A nanobody against a DUF3293 domain-containing protein

Target, a DUF3293 domain-containing protein from an Opitutae bacterium: MNREYFKTIFLIPKIPEFWPVEFAIITANNPMDVKLPDQENDLRNQKLFDKIRDKVFLNIVGSSPDRSHQEHSFALTCSIQEAIQIGEEFEQRAVFYVREGMLKLIECSSSKSQEMGSFEDRLLLG

Starting nanobody (VHH): QVQLVESGGGLVQAGGSLRLSCAASGSISSFNILGWYRQAPGKQRELVAVIPRGGSTDYADSVEGRSTISSDNAKNTVYLQLSSLKPEDTAVYYCNALLIDRRTRTEAYDYWGQGTQVTVSS

The predicted pose of the binder on its target:
């Protein structure tokens, strides 16, 4: 598992008053952590958007703490099983999942999960 | 401004153990993530162990089962216990802390210590 995920922070322009009880944070960017050009990542995320457009979601950015690496993502209301399936479809090594404010990282290939603490502790405006 | 100071490094024979300490100038209970990283000569800095606040500890595969990260809030100190040391564990070990001011949520502060050398001889 890529351990750099543990330093991920989340950027959002406006913090909603409340969050769904369960949701995933999923991107189609940089499949298997291979950096792609922005244009290619935008096309991949458009496909993800098309898959989820009828579901409940918000735009959110997964970022390194210094904001030098950012991945446009979706905070999508869904089950763990649905999150893993979408992550696998878009060739993601892992997805983030939040339940009752607690964040975990789920490796798509194994379904192994790792607790990451409070989601709110990683949330910044931007 | 938070300062992090590592200690406890040194020369050790393969199979040995070391306990690294990181003293913080501020309260460590306020940090969102505490961690240890290392950098061997000619290599990129890599994660060794991390404690996210409210979450479980995690370890790099190369040290899993041979390391324990912990913290003592009263002493404002983060520890890394390394055992069954191998020559490939030779590196400078860095303490790291991430702080987000949850009241404003405008800045992420990523603090690093200056490092402590660990050398494992065969």
């Amino acid at each position: 598992m890529n351990r750099e995920y543990f330093k991920t922070i989340f950027l959002i322009p406006k913090i909603p008053e409340f969050w769904p009880v369960e949701f995933a944070i999923i991107t189609a960017n940089n499949p298997m952590d291979v950096k792609l050009p922005d244009q290619e990542n935008d096309l991949r995320n458009q496909k993800l958007f098309d898959k989820i457009r009828d579901k409940v979601f918000l735009n959110i950015v997964g970022s390194s703490p210094d904001r030098s690496h950012q991945e446009h993502s979706f905070a999508l209301t869904c089950s763990i099983q649905e999150a893993i399936q979408i992550g696998e479809e878009f060739e993601q090594r892992a997805v983030f999942y939040v339940r009752e404010g607690m964040l975990k990282l789920i490796e798509c290939s194994s379904s192994k999960s790792q607790e990451m603490g409070s989601f709110e502790d990683r949330l910044l405006l931007g | 401004q938070v300062q992090l100071v590592e200690s406890g490094g040194g020369l050790v024979q393969a199979g040995g153990s070391l306990r690294l300490s990181c003293a913080a100038s501020g309260s460590i209970s306020s940090f969102n993530i505490l961690g240890w990283y290392r950098q061997a000569p000619g290599k990129q800095r890599e994660l060794v162990a991390v404690i996210p606040r409210g979450g479980s500890t995690d370890y790099a595969d190369s040290v899993e089962g041979r390391s324990t990260i912990s913290s003592d809030n009263a002493k404002n100190t983060v520890y890394l216990q390394l055992s069954s040391l191998k020559p490939e564990d030779t590196a400078v070990y860095y303490c790291n802390a991430l702080l987000i001011d949850r009241r404003t949520r405008t800045e992420a502060y990523d603090y690093w210590g200056q490092g402590t050398q660990v050398t494992v001889s065969s």

The site combines the target's helical residues Phe6, Lys7 and Glu120 to Arg122 with strand residues, including Ile9, Gln114 to Gly117 and Leu123 to Leu125, and loop residues Pro65 and Arg67. All structures and outcomes here are computational predictions, computed by a model rather than measured in an experiment. Each step makes one replacement in the baseline, the best nanobody so far. Numbering is sequential along each chain and follows no antibody scheme.

1. P52M replaces a CDR2 proline that rests against target Met116. The score is essentially unchanged, and the baseline stays. Methionine lies against the same residue, so its longer, flexible chain seems to add nothing to the nonpolar contact that proline already supplies.

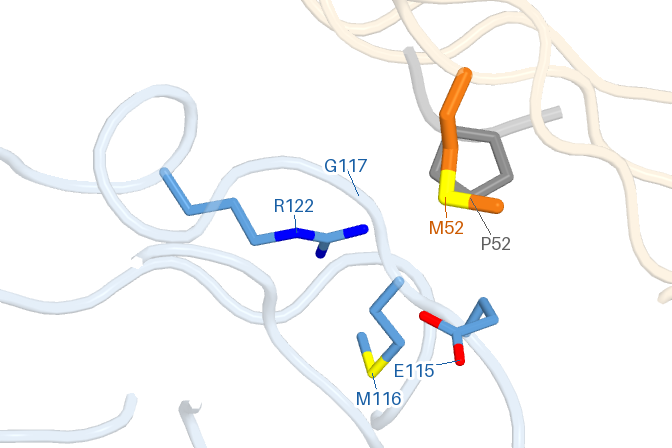
P52M near target Glu115, Met116, Gly117 and Arg122, with the old side chain gray, the new one orange and target residues blue. Each close-up shows one of several predicted models, with close polar atoms joined by dashes; only those that persist from model to model count as bonds in the text.

2. R53H exchanges a CDR2 arginine that forms a salt bridge with target Asp121. The variant is predicted to bind better and becomes the baseline. Histidine only grazes target Met116, Gly117 and Ser118, and binder Asn32 eases off Asp121. However, binder Ser56 gains a main-chain hydrogen bond with target Glu115, while Ile33 and Ile100 meet target Lys7 and Ile9, respectively. The shorter side chain may let CDR2 settle against the target strand, outweighing the lost ion pair.

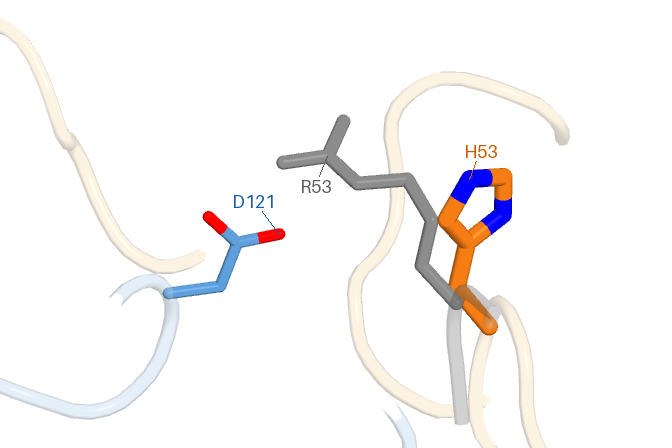
R53H with target Asp121.

3. G54K puts lysine at a CDR2 glycine that brushes target Met102 and Gly117. The replacement is predicted to destabilize the complex and is dropped. Lysine finds no lasting partner, and although new contacts appear elsewhere, binder Ile33, Leu47 and Val50 lose theirs with target Lys7, Arg3 and Phe6, respectively. The loop may need glycine's small size or backbone freedom.

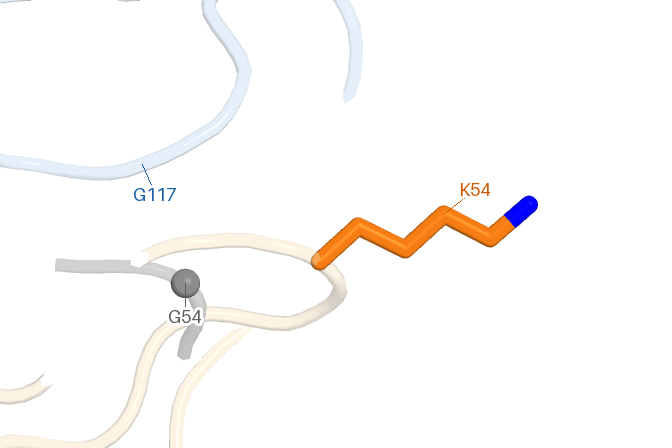
G54K with target Gly117.

4. R105E reverses a charge in CDR3, where arginine hydrogen-bonds to the backbone of target Glu120 and Leu123, lies along Leu124 and pairs its main chain with Leu125. This design is inferior by the score. Glutamate keeps the Leu125 pairing and leans on that residue, but loses the other contacts. A carboxylate cannot donate hydrogen bonds to backbone carbonyls, and a new bond from binder Arg102 to the Glu120 backbone apparently fails to compensate.

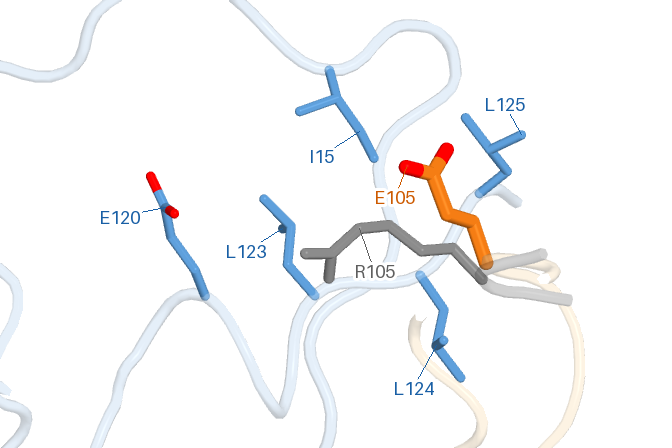
R105E among target Ile15, Glu120, Leu123, Leu124 and Leu125.

5. S56R alters a CDR2 serine that hydrogen-bonds to target Gln114 and pairs its backbone with Glu115. The model predicts worse binding, so serine stays. Arginine holds no stable contact, and the interface shifts much as in step 3, with binder Val50 leaving target Phe6. A long, positive side chain probably suits this close approach to the strand poorly.

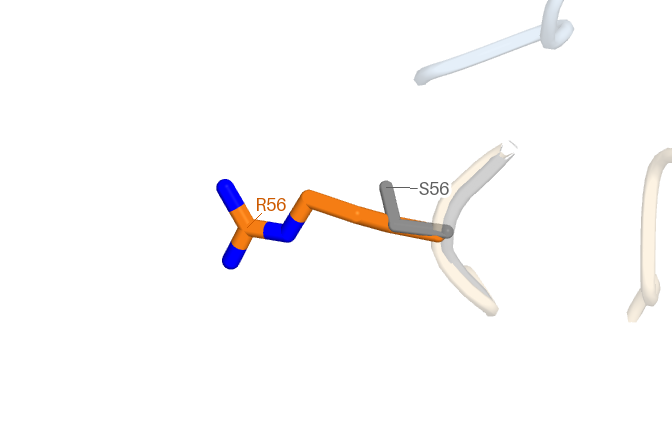
S56R, with the old binder laid onto the new pose and no target residue near enough to draw.

6. I33A shortens a CDR1 isoleucine that now sits against target Lys7. The result is superior by the score and is carried forward. Alanine only skims target Phe6, while binder Asp110 comes to rest against Lys7. Removing the branched side chain may give the lysine room to approach this acidic partner.

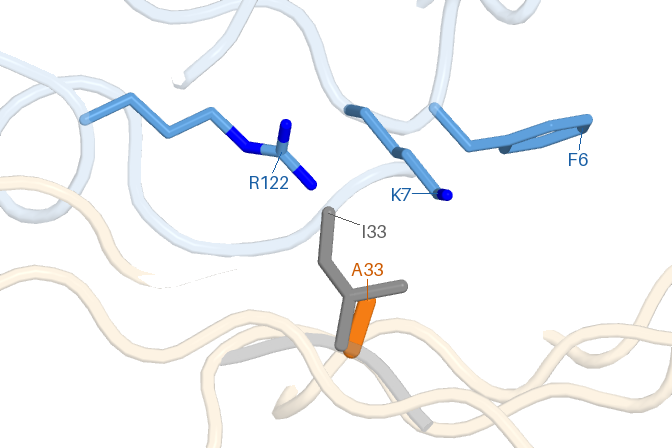
I33A with target Phe6, Lys7 and Arg122.

7. D58W substitutes tryptophan for a CDR2 aspartate in contact with target Phe6 and Gln114. The change is predicted to stabilize the complex and joins the baseline. Tryptophan keeps both partners, and the backbone of binder Thr57 gains a hydrogen bond to Gln114. A broad aromatic ring likely covers Phe6 better than a small, charged group does.

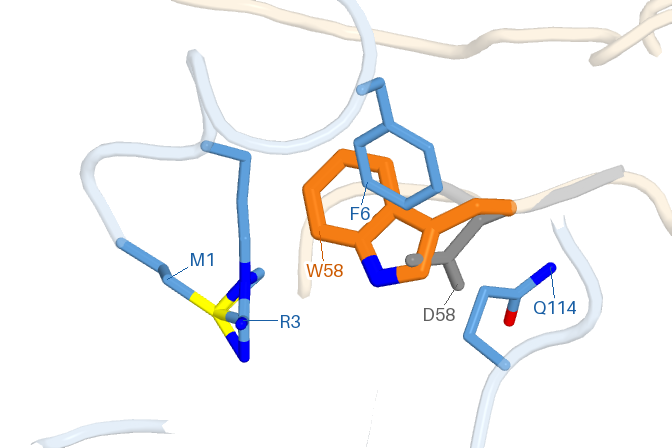
D58W with target Met1, Arg3, Phe6 and Gln114.

8. T106W enlarges a CDR3 threonine whose backbone hydrogen-bonds to target Arg67. The variant is far inferior by the score and is discarded. The model cannot place it with confidence, so no new contacts can be assigned. The indole may be too bulky for this part of the loop.

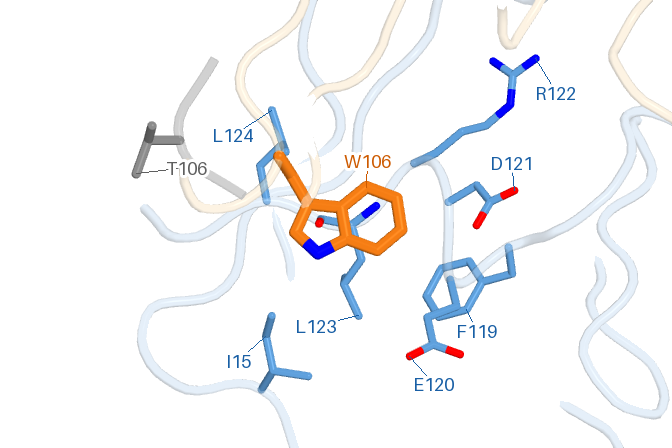
T106W laid onto the earlier design's pose, with target Ile15 and Phe119 through Leu124.

9. G54T returns to the CDR2 glycine at the fringe of target Met102 and Gly117. Predicted binding is much worse, and glycine is retained. Threonine makes the same faint contacts, while binder Pro52 loses target Phe6. That modest change hardly explains so large a penalty, although a beta-branched residue could strain a turn that glycine adopts easily.

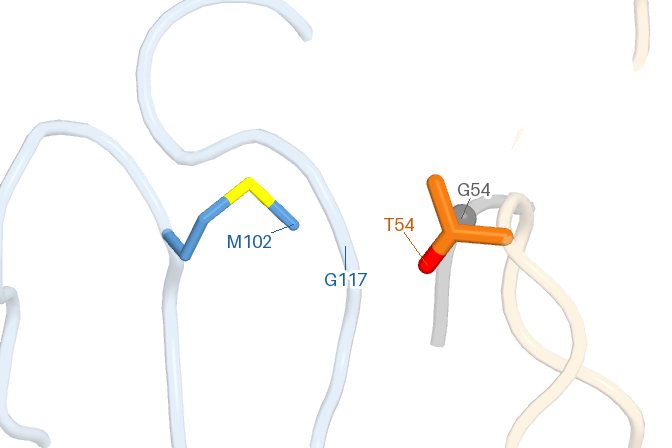
G54T with target Met102 and Gly117.

10. G54L tries leucine at the same glycine, beside target Met102 and Gly117. The design is predicted to bind worse than the baseline. Leucine scarcely reaches either residue, binder Pro52 again leaves target Phe6, and binder Arg105 comes off target Leu124. Charged, polar and nonpolar replacements have all lost ground here, which suggests that the loop disfavors a side chain regardless of its chemistry.

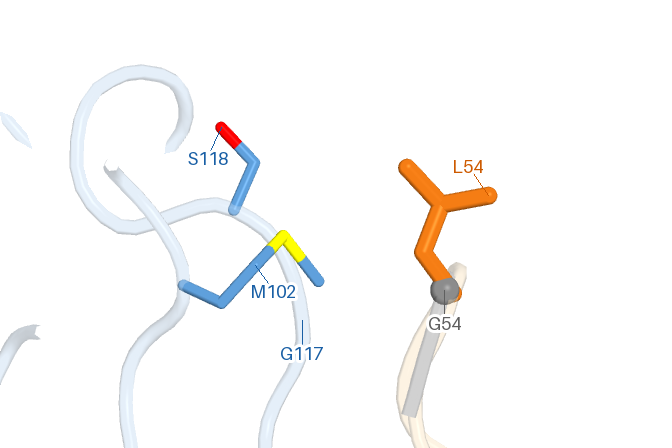
G54L with target Met102, Gly117 and Ser118.

11. N32T changes a CDR1 asparagine that only lightly touches target Asp121 and Arg122. Predicted binding stays about level, and the replacement is not kept. Threonine settles against Arg122, but binder Ile100 loses both that residue and target Ile9. The gain and the losses may cancel.

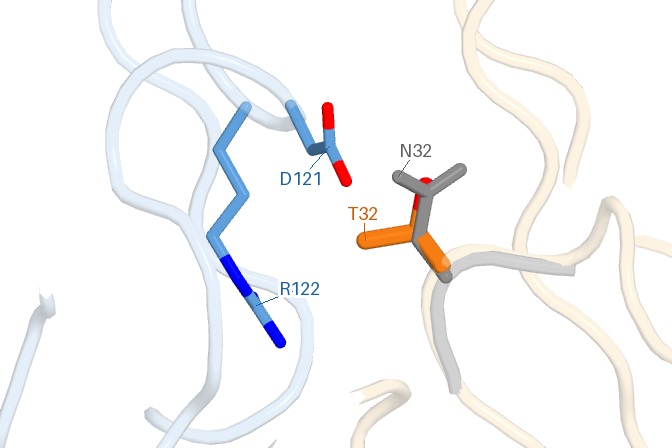
N32T with target Asp121 and Arg122.

12. R102K swaps a CDR3 arginine that lies against target Asp121 and forms a salt bridge with it. The two designs are comparable by the score, so arginine remains. Lysine preserves both interactions, and binder Asp110 picks up target Pro65. Either positive group appears to satisfy the aspartate.

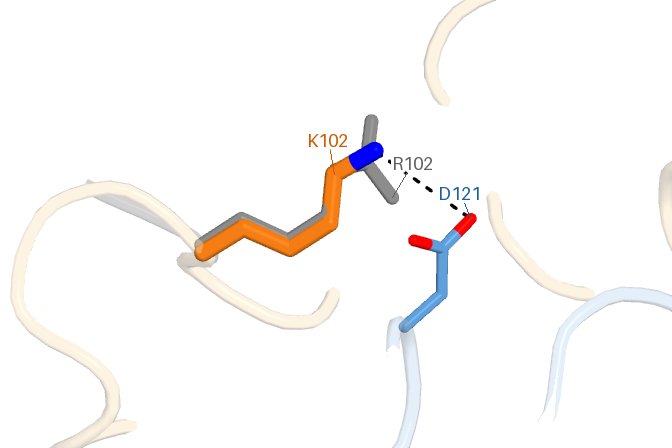
R102K with target Asp121.

13. S56D introduces an acid at the CDR2 serine bonded to target Gln114 and Glu115. The predicted stability of the complex hardly moves, and the baseline stands. Aspartate gives up the side-chain hydrogen bond to Gln114, but keeps the backbone bonds and rests against Glu115; binder Asp110 again meets target Pro65. Set beside step 5, this suggests that preserving the backbone pairing matters more than the hydroxyl.

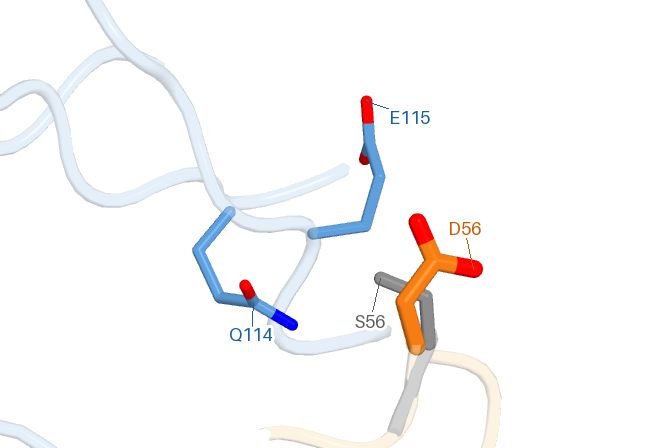
S56D with target Gln114 and Glu115.

14. R105W places an aromatic ring at the CDR3 arginine that engages target Glu120 and Leu123 to Leu125. The model predicts far worse binding, and arginine stays. No reliable arrangement of the complex emerges. Like glutamate, tryptophan lacks arginine's flexible reach and guanidinium donors, and its bulk may add to the cost.

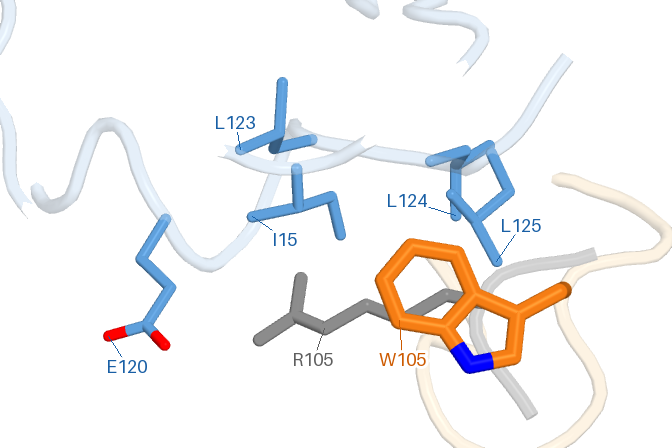
R105W among target Ile15, Glu120, Leu123, Leu124 and Leu125.

15. W58Y exchanges the CDR2 tryptophan that covers target Phe6 and Gln114. The score shows no real difference, leaving tryptophan in place. Tyrosine contacts the same residues, which implies that the advantage over aspartate comes from an aromatic face rather than from the indole specifically.

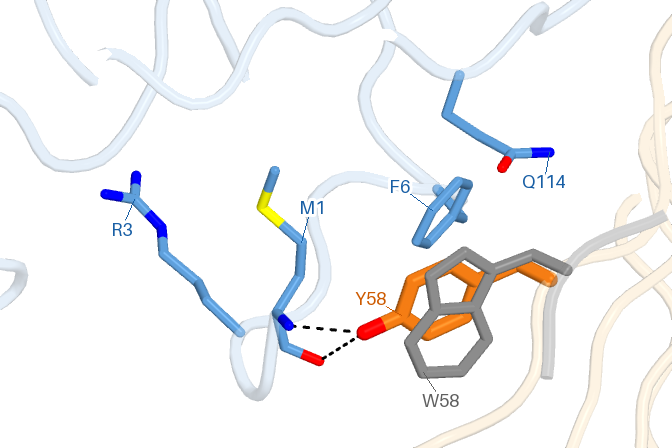
W58Y with target Met1, Arg3, Phe6 and Gln114.

16. E107L removes the charge from a CDR3 glutamate in marginal contact with target Leu124. The replacement is predicted to destabilize the complex greatly and is rejected. The model finds no dependable binding position, which the sparse original contact does not explain. Glutamate may support the loop's shape or complement a nearby positive charge, such as that of target Arg67.

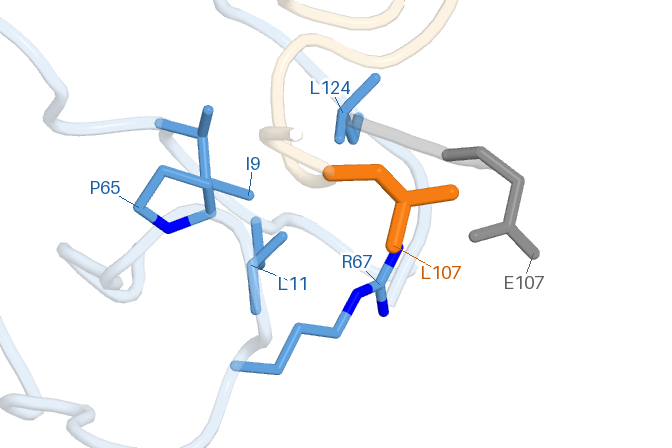
E107L laid onto the earlier design's pose, with target Ile9, Leu11, Pro65, Arg67 and Leu124.

The best design, reached at step 7, carries R53H + I33A + D58W. It is far superior to the start by the score, and its interface is modelled with confidence.

Final nanobody: QVQLVESGGGLVQAGGSLRLSCAASGSISSFNALGWYRQAPGKQRELVAVIPHGGSTWYADSVEGRSTISSDNAKNTVYLQLSSLKPEDTAVYYCNALLIDRRTRTEAYDYWGQGTQVTVSS

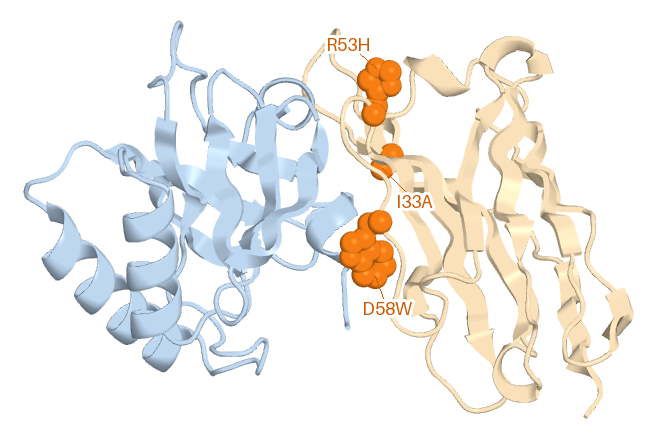
The whole final complex, with the target pale blue, the binder pale orange and side chains that differ from the start as orange spheres.

Against this target, the predictions favor nonpolar cover for Phe6, supplied by binder Leu47, Val50, Pro52 and an aromatic residue at 58, either tryptophan or tyrosine. They favor a short residue at 56 that preserves backbone bonds to target Gln114 and Glu115, histidine over arginine at 53, and alanine over isoleucine at 33. Target Lys7 is met by binder Tyr37, Leu98 and the acidic Asp110.

In CDR3, nonpolar Leu98, Ile100 and Ala108 together cover target Ile9, Pro65, Arg122 and Leu124. Arginine or lysine at 102 serves target Asp121, whereas 105 favors arginine, which reaches the backbone of target Glu120 and Leu123. The predictions argue against replacing binder Gly54, and against arginine at 56, glutamate or tryptophan at 105, tryptophan at 106 and leucine at 107. Gly54 and Glu107 seem worth keeping even though they scarcely touch the target.